The starting design was a helical minibinder of 94 residues with no reliably predicted position on its target, a Nocardia protein containing a centromere-binding protein ParB C-terminal domain.

Target sequence: MGDRAERGARRPKRPADSTDILLSLPTELSERLESVIAYTYPHTGVKTKQQFIRAAILRACAEHEARFNDGDRWPAVPKPKGT

Starting binder: SAESVFSSLQMMMENFVVSKMSGDSFDELREQMEEAFAFLKREAAKDSPELARKVDEAEALFERFADELEASPPSEAERIMARYSARFREILFN

Predicted structure:
């Protein structure tokens, strides 16, 4: 009876389409980011560095696509030839 | 100001798009959006009744954006956002 509850029916723990990156920032920029988030949160609903940074990356990618590729996505980068 | 409100709306939409691309639920973002719109309405009312009315209209439109985004494939997410950005500009700057 309880075996089915242990499998298959659970919600996923993580989205399949996410990756992690490691980002270090100059301390002064990191402190600036914290202040910007805290003081703009009532306007934007953005509470975390992760939310702010993820939106910023999306916007920057879109701006480059608009500027250099007529607003279109580029194809995926071929894997580097190793060796 | 209308420019400030538009900037807020754009950032809100960007967060929804990223969540869509990641396969995340919108539940937390919808709650954050509700809080942000409550604040924006209060600030707009200090500016003018006209801006406050526009923010009310923008909130209704944003709900449609979120619903459409949720129902659509992730590959359409940025196109949907661009279409709604144009609509938000019309509301706020006309």
């Amino acid at each position: 009876m309880g075996d089915r509850a242990e499998r298959g029916a659970r919600r996923p723990k993580r989205p399949a389409d996410s990756t992690d990156i490691l980002l270090s920032l100059p301390t002064e920029l990191s402190e600036r980011l914290e202040s910007v988030i805290a003081y703009t949160y009532p306007h934007t609903g953005v509470k975390t560095k992760q939310q702010f940074i993820r939106a910023a990356i999306l916007r920057a990618c879109a701006e480059h696509e608009a500027r250099f590729n007529d607003g279109d996505r580029w194809p995926a980068v071929p894997k580097p030839k190793g060796t | 100001s209308a420019e400030s409100v538009f900037s807020s709306l754009q950032m809100m939409m960007e967060n929804f798009v990223v969540s869509k691309m990641s396969g995340d639920s919108f539940d937390e973002l919808r709650e954050q959006m509700e809080e942000a719109f409550a604040f924006l309405k209060r600030e707009a009312a200090k500016d003018s009744p006209e801006l406050a009315r526009k923010v009310d209209e923008a909130e209704a439109l944003f709900e449609r954006f979120a619903d459409e985004l949720e129902a659509s494939p992730p590959s359409e997410a940025e196109r949907i956002m661009a279409r709604y950005s144009a609509r938000f500009r019309e509301i706020l700057f006309n």

All structures and binding outcomes here were predicted by computer, not measured, with designs compared on a model's score for the interface.

## Mutant 1: V18T, A36V

The binder received V18T in helix 1 and A36V in helix 2, neither old residue having contacts that could be assigned. By the score, the mutant was superior to the start and became the current lead. Thr18 lay against target Arg54 and Leu58, and Val36 against target His43 and Thr44. Engaging two patches may have settled the binder, though neither edit was tested alone.

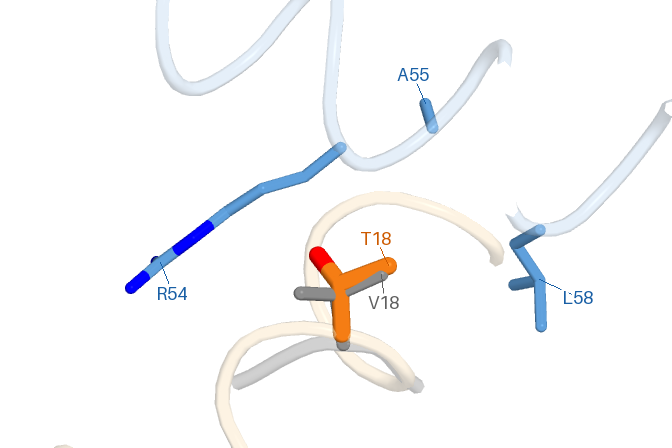
V18T beside target Arg54, Ala55 and Leu58, with the old side chain gray, the new one orange and target residues blue. Dashes in these pictures mark polar contacts in a single prediction; a bond that most other predictions lack is treated as absent in the text.

## Mutant 2: S8G, L40T

S8G removed a helix 1 serine that hydrogen-bonded to the backbone of target His43, and L40T replaced a helix 2 leucine with no consistent target contact. The pair proved superior by the score and was carried forward. Both new residues only grazed the target, and binder Ser22 lost its hydrogen bond to target Arg54. However, binder Met11 now met target Val46, Phe52 and Ala55, suggesting that a better hydrophobic fit outweighed the lost bonds.

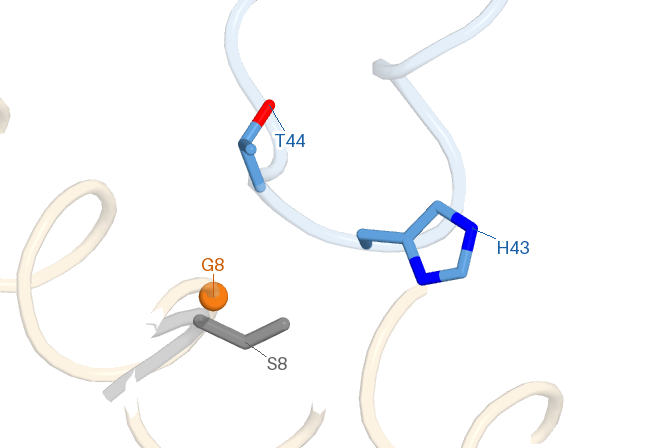
S8G beside target His43 and Thr44.

## Mutant 3: S22N

In helix 1, S22N enlarged a serine that brushed target Ala16, Asp17 and Arg54. The score was essentially unchanged, and the current lead stayed. Asn22 rested on target Arg54 and binder Gln32 on target Tyr41, apparently to little benefit.

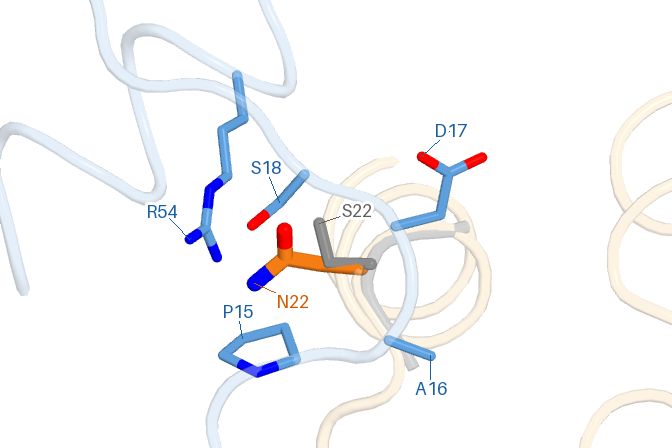
S22N with target Pro15, Ala16, Asp17, Ser18 and Arg54.

## Mutant 4: F39G, M81Q

F39G removed a helix 2 ring that covered target Pro42 and His43, while M81Q replaced a helix 4 methionine that skimmed target Leu58. This mutant scored as inferior and was dropped. Gln81 kept the faint contact, but Gly39 no longer held the target. Losing the ring was the likelier cause, since aromatic faces suit proline and histidine, and glycine can also loosen a helix.

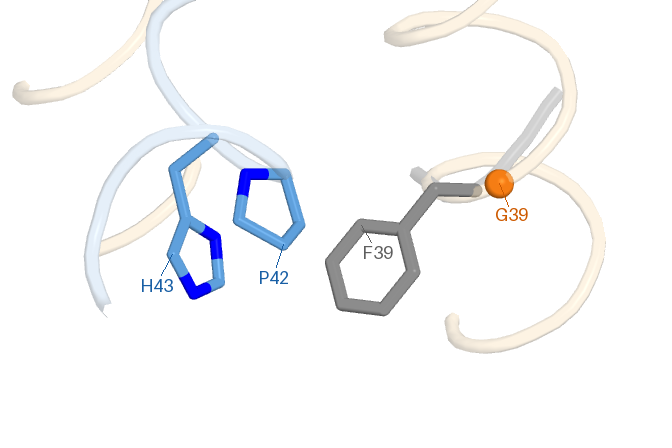
F39G beside target Pro42 and His43.

## Mutant 5: N15D, S22F

N15D put a charge on a helix 1 residue nestled against target Val46 and Gln51. S22F added bulk where serine brushed target Ala16, Asp17 and Arg54. The result was far inferior by the score, with no dependable placement. Burying a carboxylate or crowding in a ring could each have been responsible.

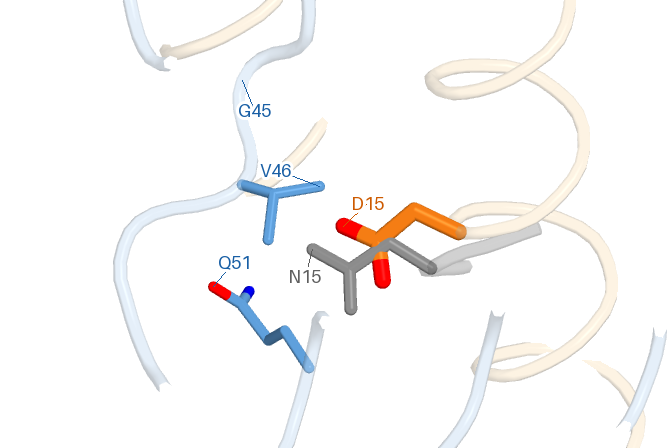
N15D with target Gly45, Val46 and Gln51.

## Mutant 6: N15Y

N15Y alone replaced the asparagine lying against target Val46 and Gln51. By the score it was far inferior to the current lead, and the binder could no longer be placed reliably. The space there was probably too tight for a ring.

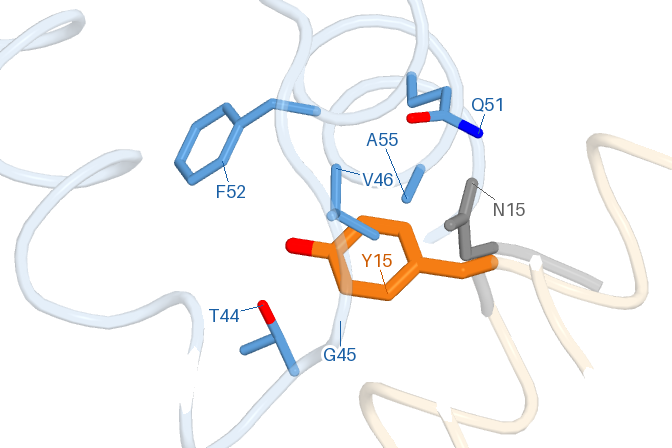
N15Y among target Thr44, Gly45, Val46, Gln51, Phe52 and Ala55.

## Mutant 7: E70F

E70F replaced a helix 3 glutamate that had no lasting contact with the target. Superior by the score, this mutant became the current lead. Phe70 made no lasting contact either, but binder Glu14 now met target Arg59, binder Val36 gained packing on target Thr44, and binder Ser22 recovered its hydrogen bond to target Arg54. The effect was presumably indirect, and the contacts did not reveal how it arose.

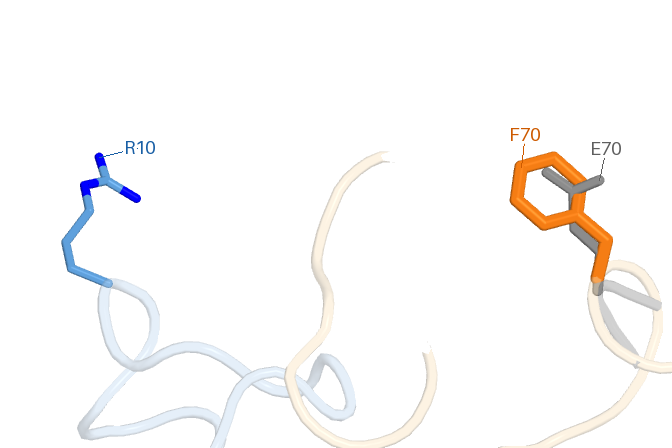
E70F shown with target Arg10.

## Mutant 8: E78K

E78K reversed the charge of a helix 4 glutamate that leaned on target Leu58 and formed a salt bridge with target Arg73. The mutant came out far inferior by the score and had no settled binding position. Lysine probably turned attraction to that arginine into repulsion.

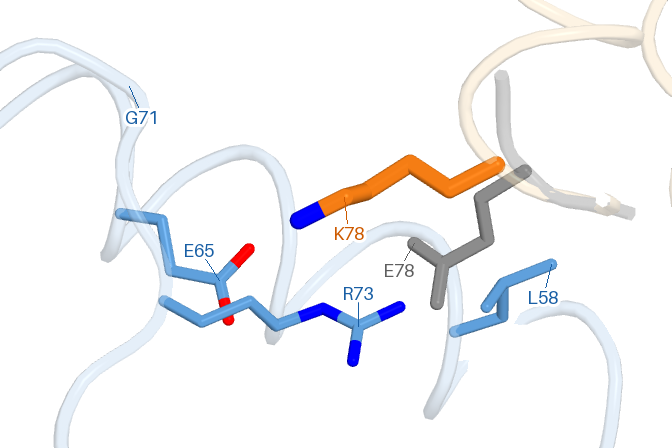
E78K overlaid on the earlier design's pose, with target Leu58, Glu65, Gly71 and Arg73.

## Mutant 9: N15V, E78R

N15V placed a branched, nonpolar residue where asparagine met target Val46 and Gln51, and E78R replaced the acid paired with target Arg73. The score rated the combination far inferior, and no reliable complex emerged. A positive charge at binder position 78 may have been enough, as with lysine, so the valine's share was unknown.

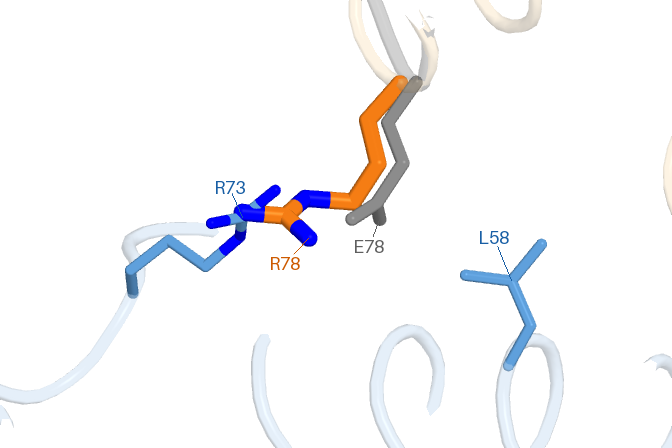
E78R overlaid on the earlier design's pose, with target Leu58 and Arg73.

## Mutant 10: M12E, N15L

Within helix 1, M12E replaced a methionine resting on target Thr44, and N15L removed the amide beside target Val46 and Gln51. This design was far inferior by the score, its placement uncertain. Leucine is near asparagine in size, so polarity may matter at that site, although the new glutamate could equally have been at fault.

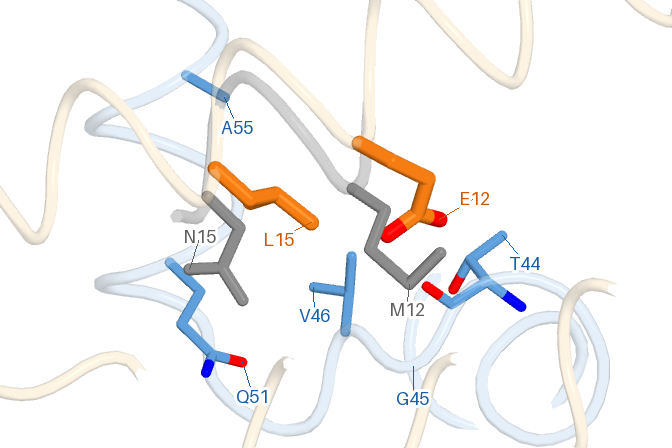
N15L and M12E with target Thr44, Gly45, Val46, Gln51 and Ala55.

## Mutant 11: E35F, V36I

In helix 2, E35F removed a hydrogen bond to target Tyr41, and V36I enlarged the valine against target His43 and Thr44. Together they scored as far inferior and left no trustworthy pose. The lost bond, crowding by isoleucine, or both may have unseated the helix.

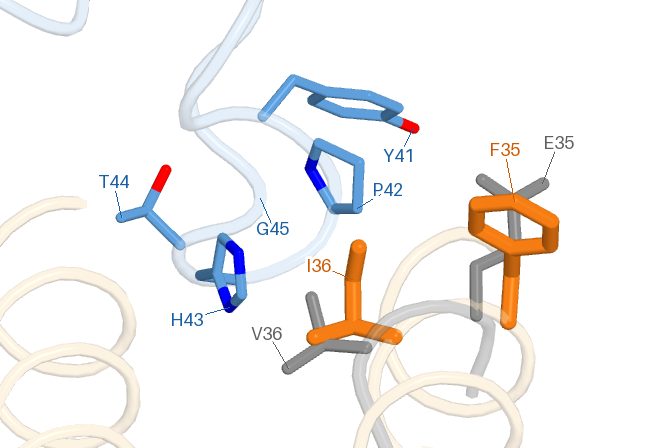
V36I and E35F along target Tyr41 to Gly45.

## Mutant 12: M12R, E35A

M12R brought a long, positive side chain to where methionine met target Thr44, while E35A cut back the glutamate bonded to target Tyr41. The outcome by the score was far inferior, without a dependable docked position. Both the added charge and the missing hydrogen bond were plausible causes.

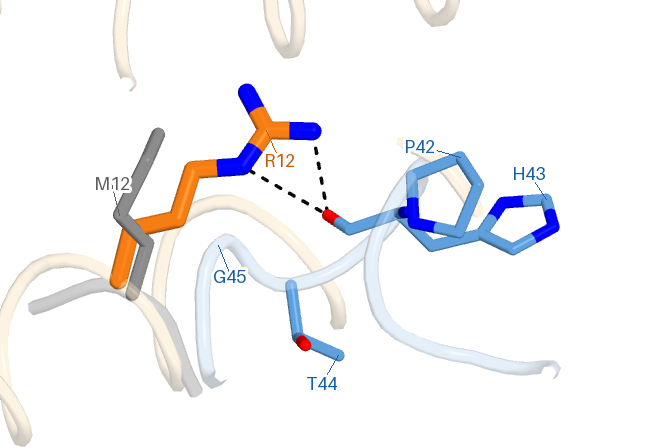
M12R beside target Pro42, His43, Thr44 and Gly45.

## Mutant 13: M12K, Q32L

M12K replaced the methionine on target Thr44, and Q32L a helix 2 glutamine that grazed target Tyr41, Gly45, Lys47 and Gln51. The mutant was inferior by the score. Lys12 kept the threonine contact and hydrogen-bonded to the backbone of target His43, while Leu32 met target Lys47. Those gains were apparently outweighed, as binder Ser22 and Glu35 lost their hydrogen bonds and binder Val36 shifted from target His43 toward Gly45.

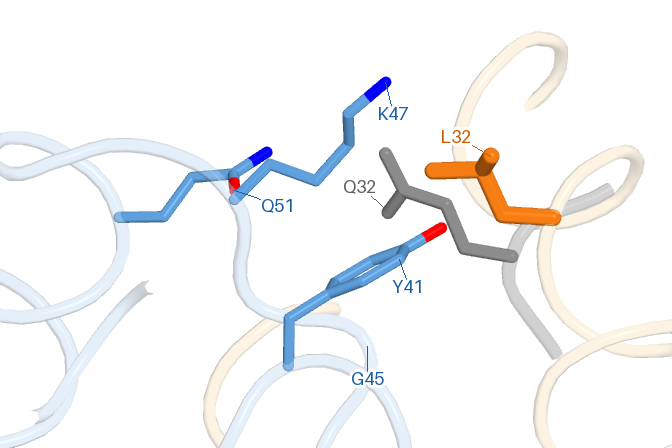
Q32L with target Tyr41, Gly45, Lys47 and Gln51.

## Mutant 14: M12S, M21Y

M12S shortened the residue on target Thr44, and M21Y replaced a helix 1 methionine just within reach of target Asp17. The score was about level, so neither edit was kept. Ser12 hydrogen-bonded to the backbone of target Thr44, and Tyr21 to target Arg73. These bonds may have been offset by the loss of one between binder Ser19 and target Arg54, along with some packing on target Ala55 and Thr44.

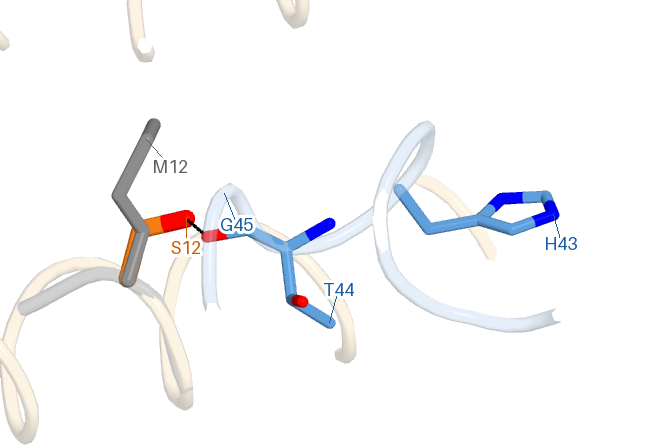
M12S beside target His43, Thr44 and Gly45.

## Mutant 15: N15T, E35F

N15T changed the asparagine against target Val46 and Gln51, and E35F the glutamate bonded to target Tyr41. Relative to the current lead, the score was inferior. Thr15 retained only the glutamine contact, Phe35 lay on target Tyr41 and Pro42, and contacts with target Thr44 and Arg54 thinned. Because the pose survived E35F here, V36I probably contributed to its loss in mutant 11.

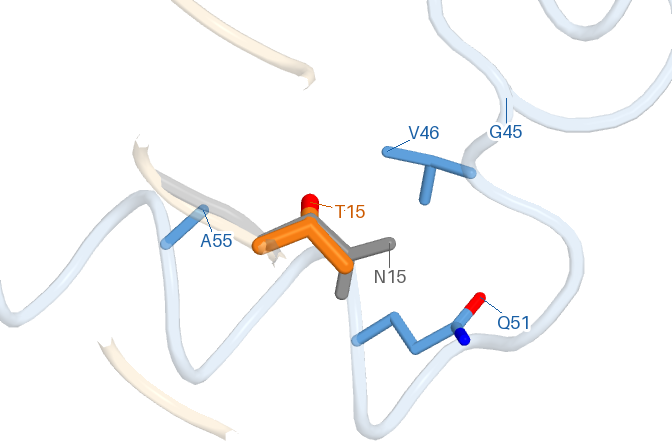
N15T with target Gly45, Val46, Gln51 and Ala55.

## Mutant 16: T18V, V36A

T18V and V36A restored the starting residues where threonine met target Arg54 and Leu58 and valine met target His43 and Thr44. The reversal was inferior by the score. Val18 kept both partners, whereas Ala36 only skimmed target Pro42 to Gly45, hinting that the smaller side chain left a gap. Contacts along helix 1 also fell away, and new polar links from binder Gln32 and Glu35 evidently did not compensate.

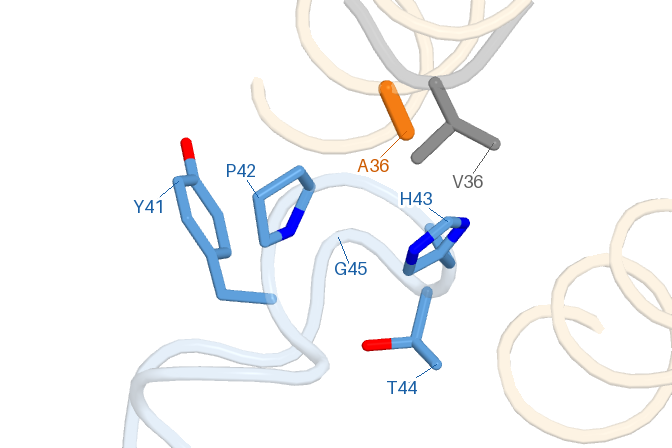
V36A along target Tyr41 to Gly45.

## Mutant 17: D24N, V36A

D24N neutralized a binder loop aspartate salt-bridged to target Arg54, and V36A trimmed the valine on target His43 and Thr44. This pairing was far inferior by the score. Asn24 and Ala36 both made only glancing contact. The fall was steeper than in mutant 16, which shared V36A, suggesting that the salt bridge mattered.

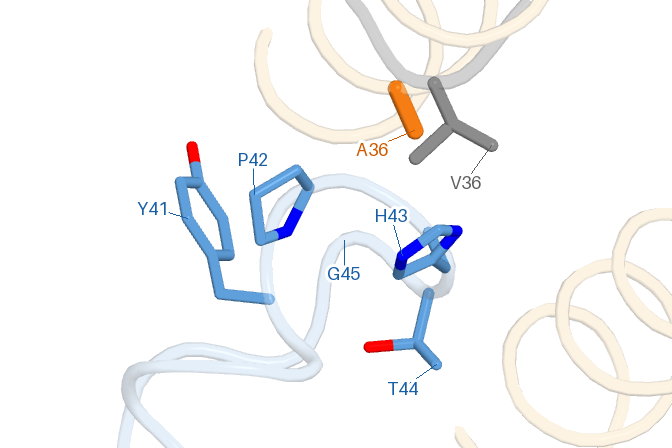
V36A with target Tyr41, Pro42, His43, Thr44 and Gly45.

## Mutant 18: M12A, Q32D

M12A pared back the methionine on target Thr44, and Q32D put an acid where glutamine grazed target Tyr41, Gly45, Lys47 and Gln51. The score placed this mutant as superior, and both edits were kept. Ala12 scarcely reached the threonine, but Asp32 fitted against target Tyr41 and Lys47, and both it and binder Glu28 formed salt bridges with that lysine. Charge pairing was the likely benefit, though the smaller residue at binder position 12 may also have helped.

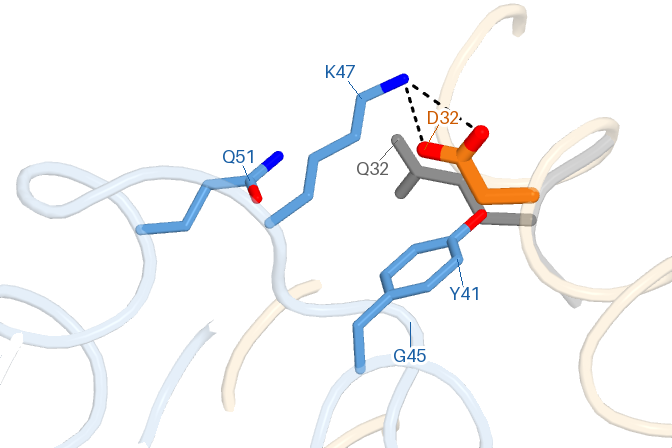
Q32D with target Tyr41, Gly45, Lys47 and Gln51.

## The resulting design

Mutant 18 was the best overall, carrying S8G, M12A, V18T, Q32D, A36V, L40T and E70F. It was far superior to the start by the score, and its interface was predicted with confidence.

Final binder: SAESVFSGLQMAMENFVTSKMSGDSFDELREDMEEVFAFTKREAAKDSPELARKVDEAEALFERFADELFASPPSEAERIMARYSARFREILFN

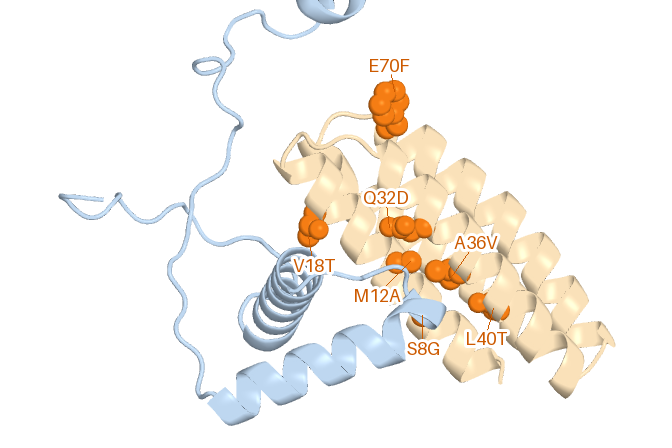
The whole final complex, with the target pale blue, the binder pale orange and side chains that differ from the start as orange spheres.

The predictions favored acidic binder residues facing the target's positive ones: Glu14 with target Arg59, Asp24 with target Arg54, Glu28 and Asp32 with target Lys47, and Glu78 with target Arg73.

They also favored close packing. On binder helix 1, hydrophobic Met11 met target Thr44, Val46 and Phe52, Val17 and Thr18 covered target Leu58, and compact, polar Asn15 fitted target Val46 and Gln51. On helix 2, a modest valine at 36 and an aromatic ring at 39 covered target Pro42 and His43. Binder Ser22 and Glu35 added hydrogen bonds to target Arg54 and Tyr41, respectively.

For predicted binding, the clearest things to avoid were a positive charge at binder position 78 and a bulky ring at 15. Every mutant that replaced binder Asn15, Asp24, Glu35, Val36 or Phe39, or put a charge at position 12, was also inferior, although most of that evidence came from paired edits.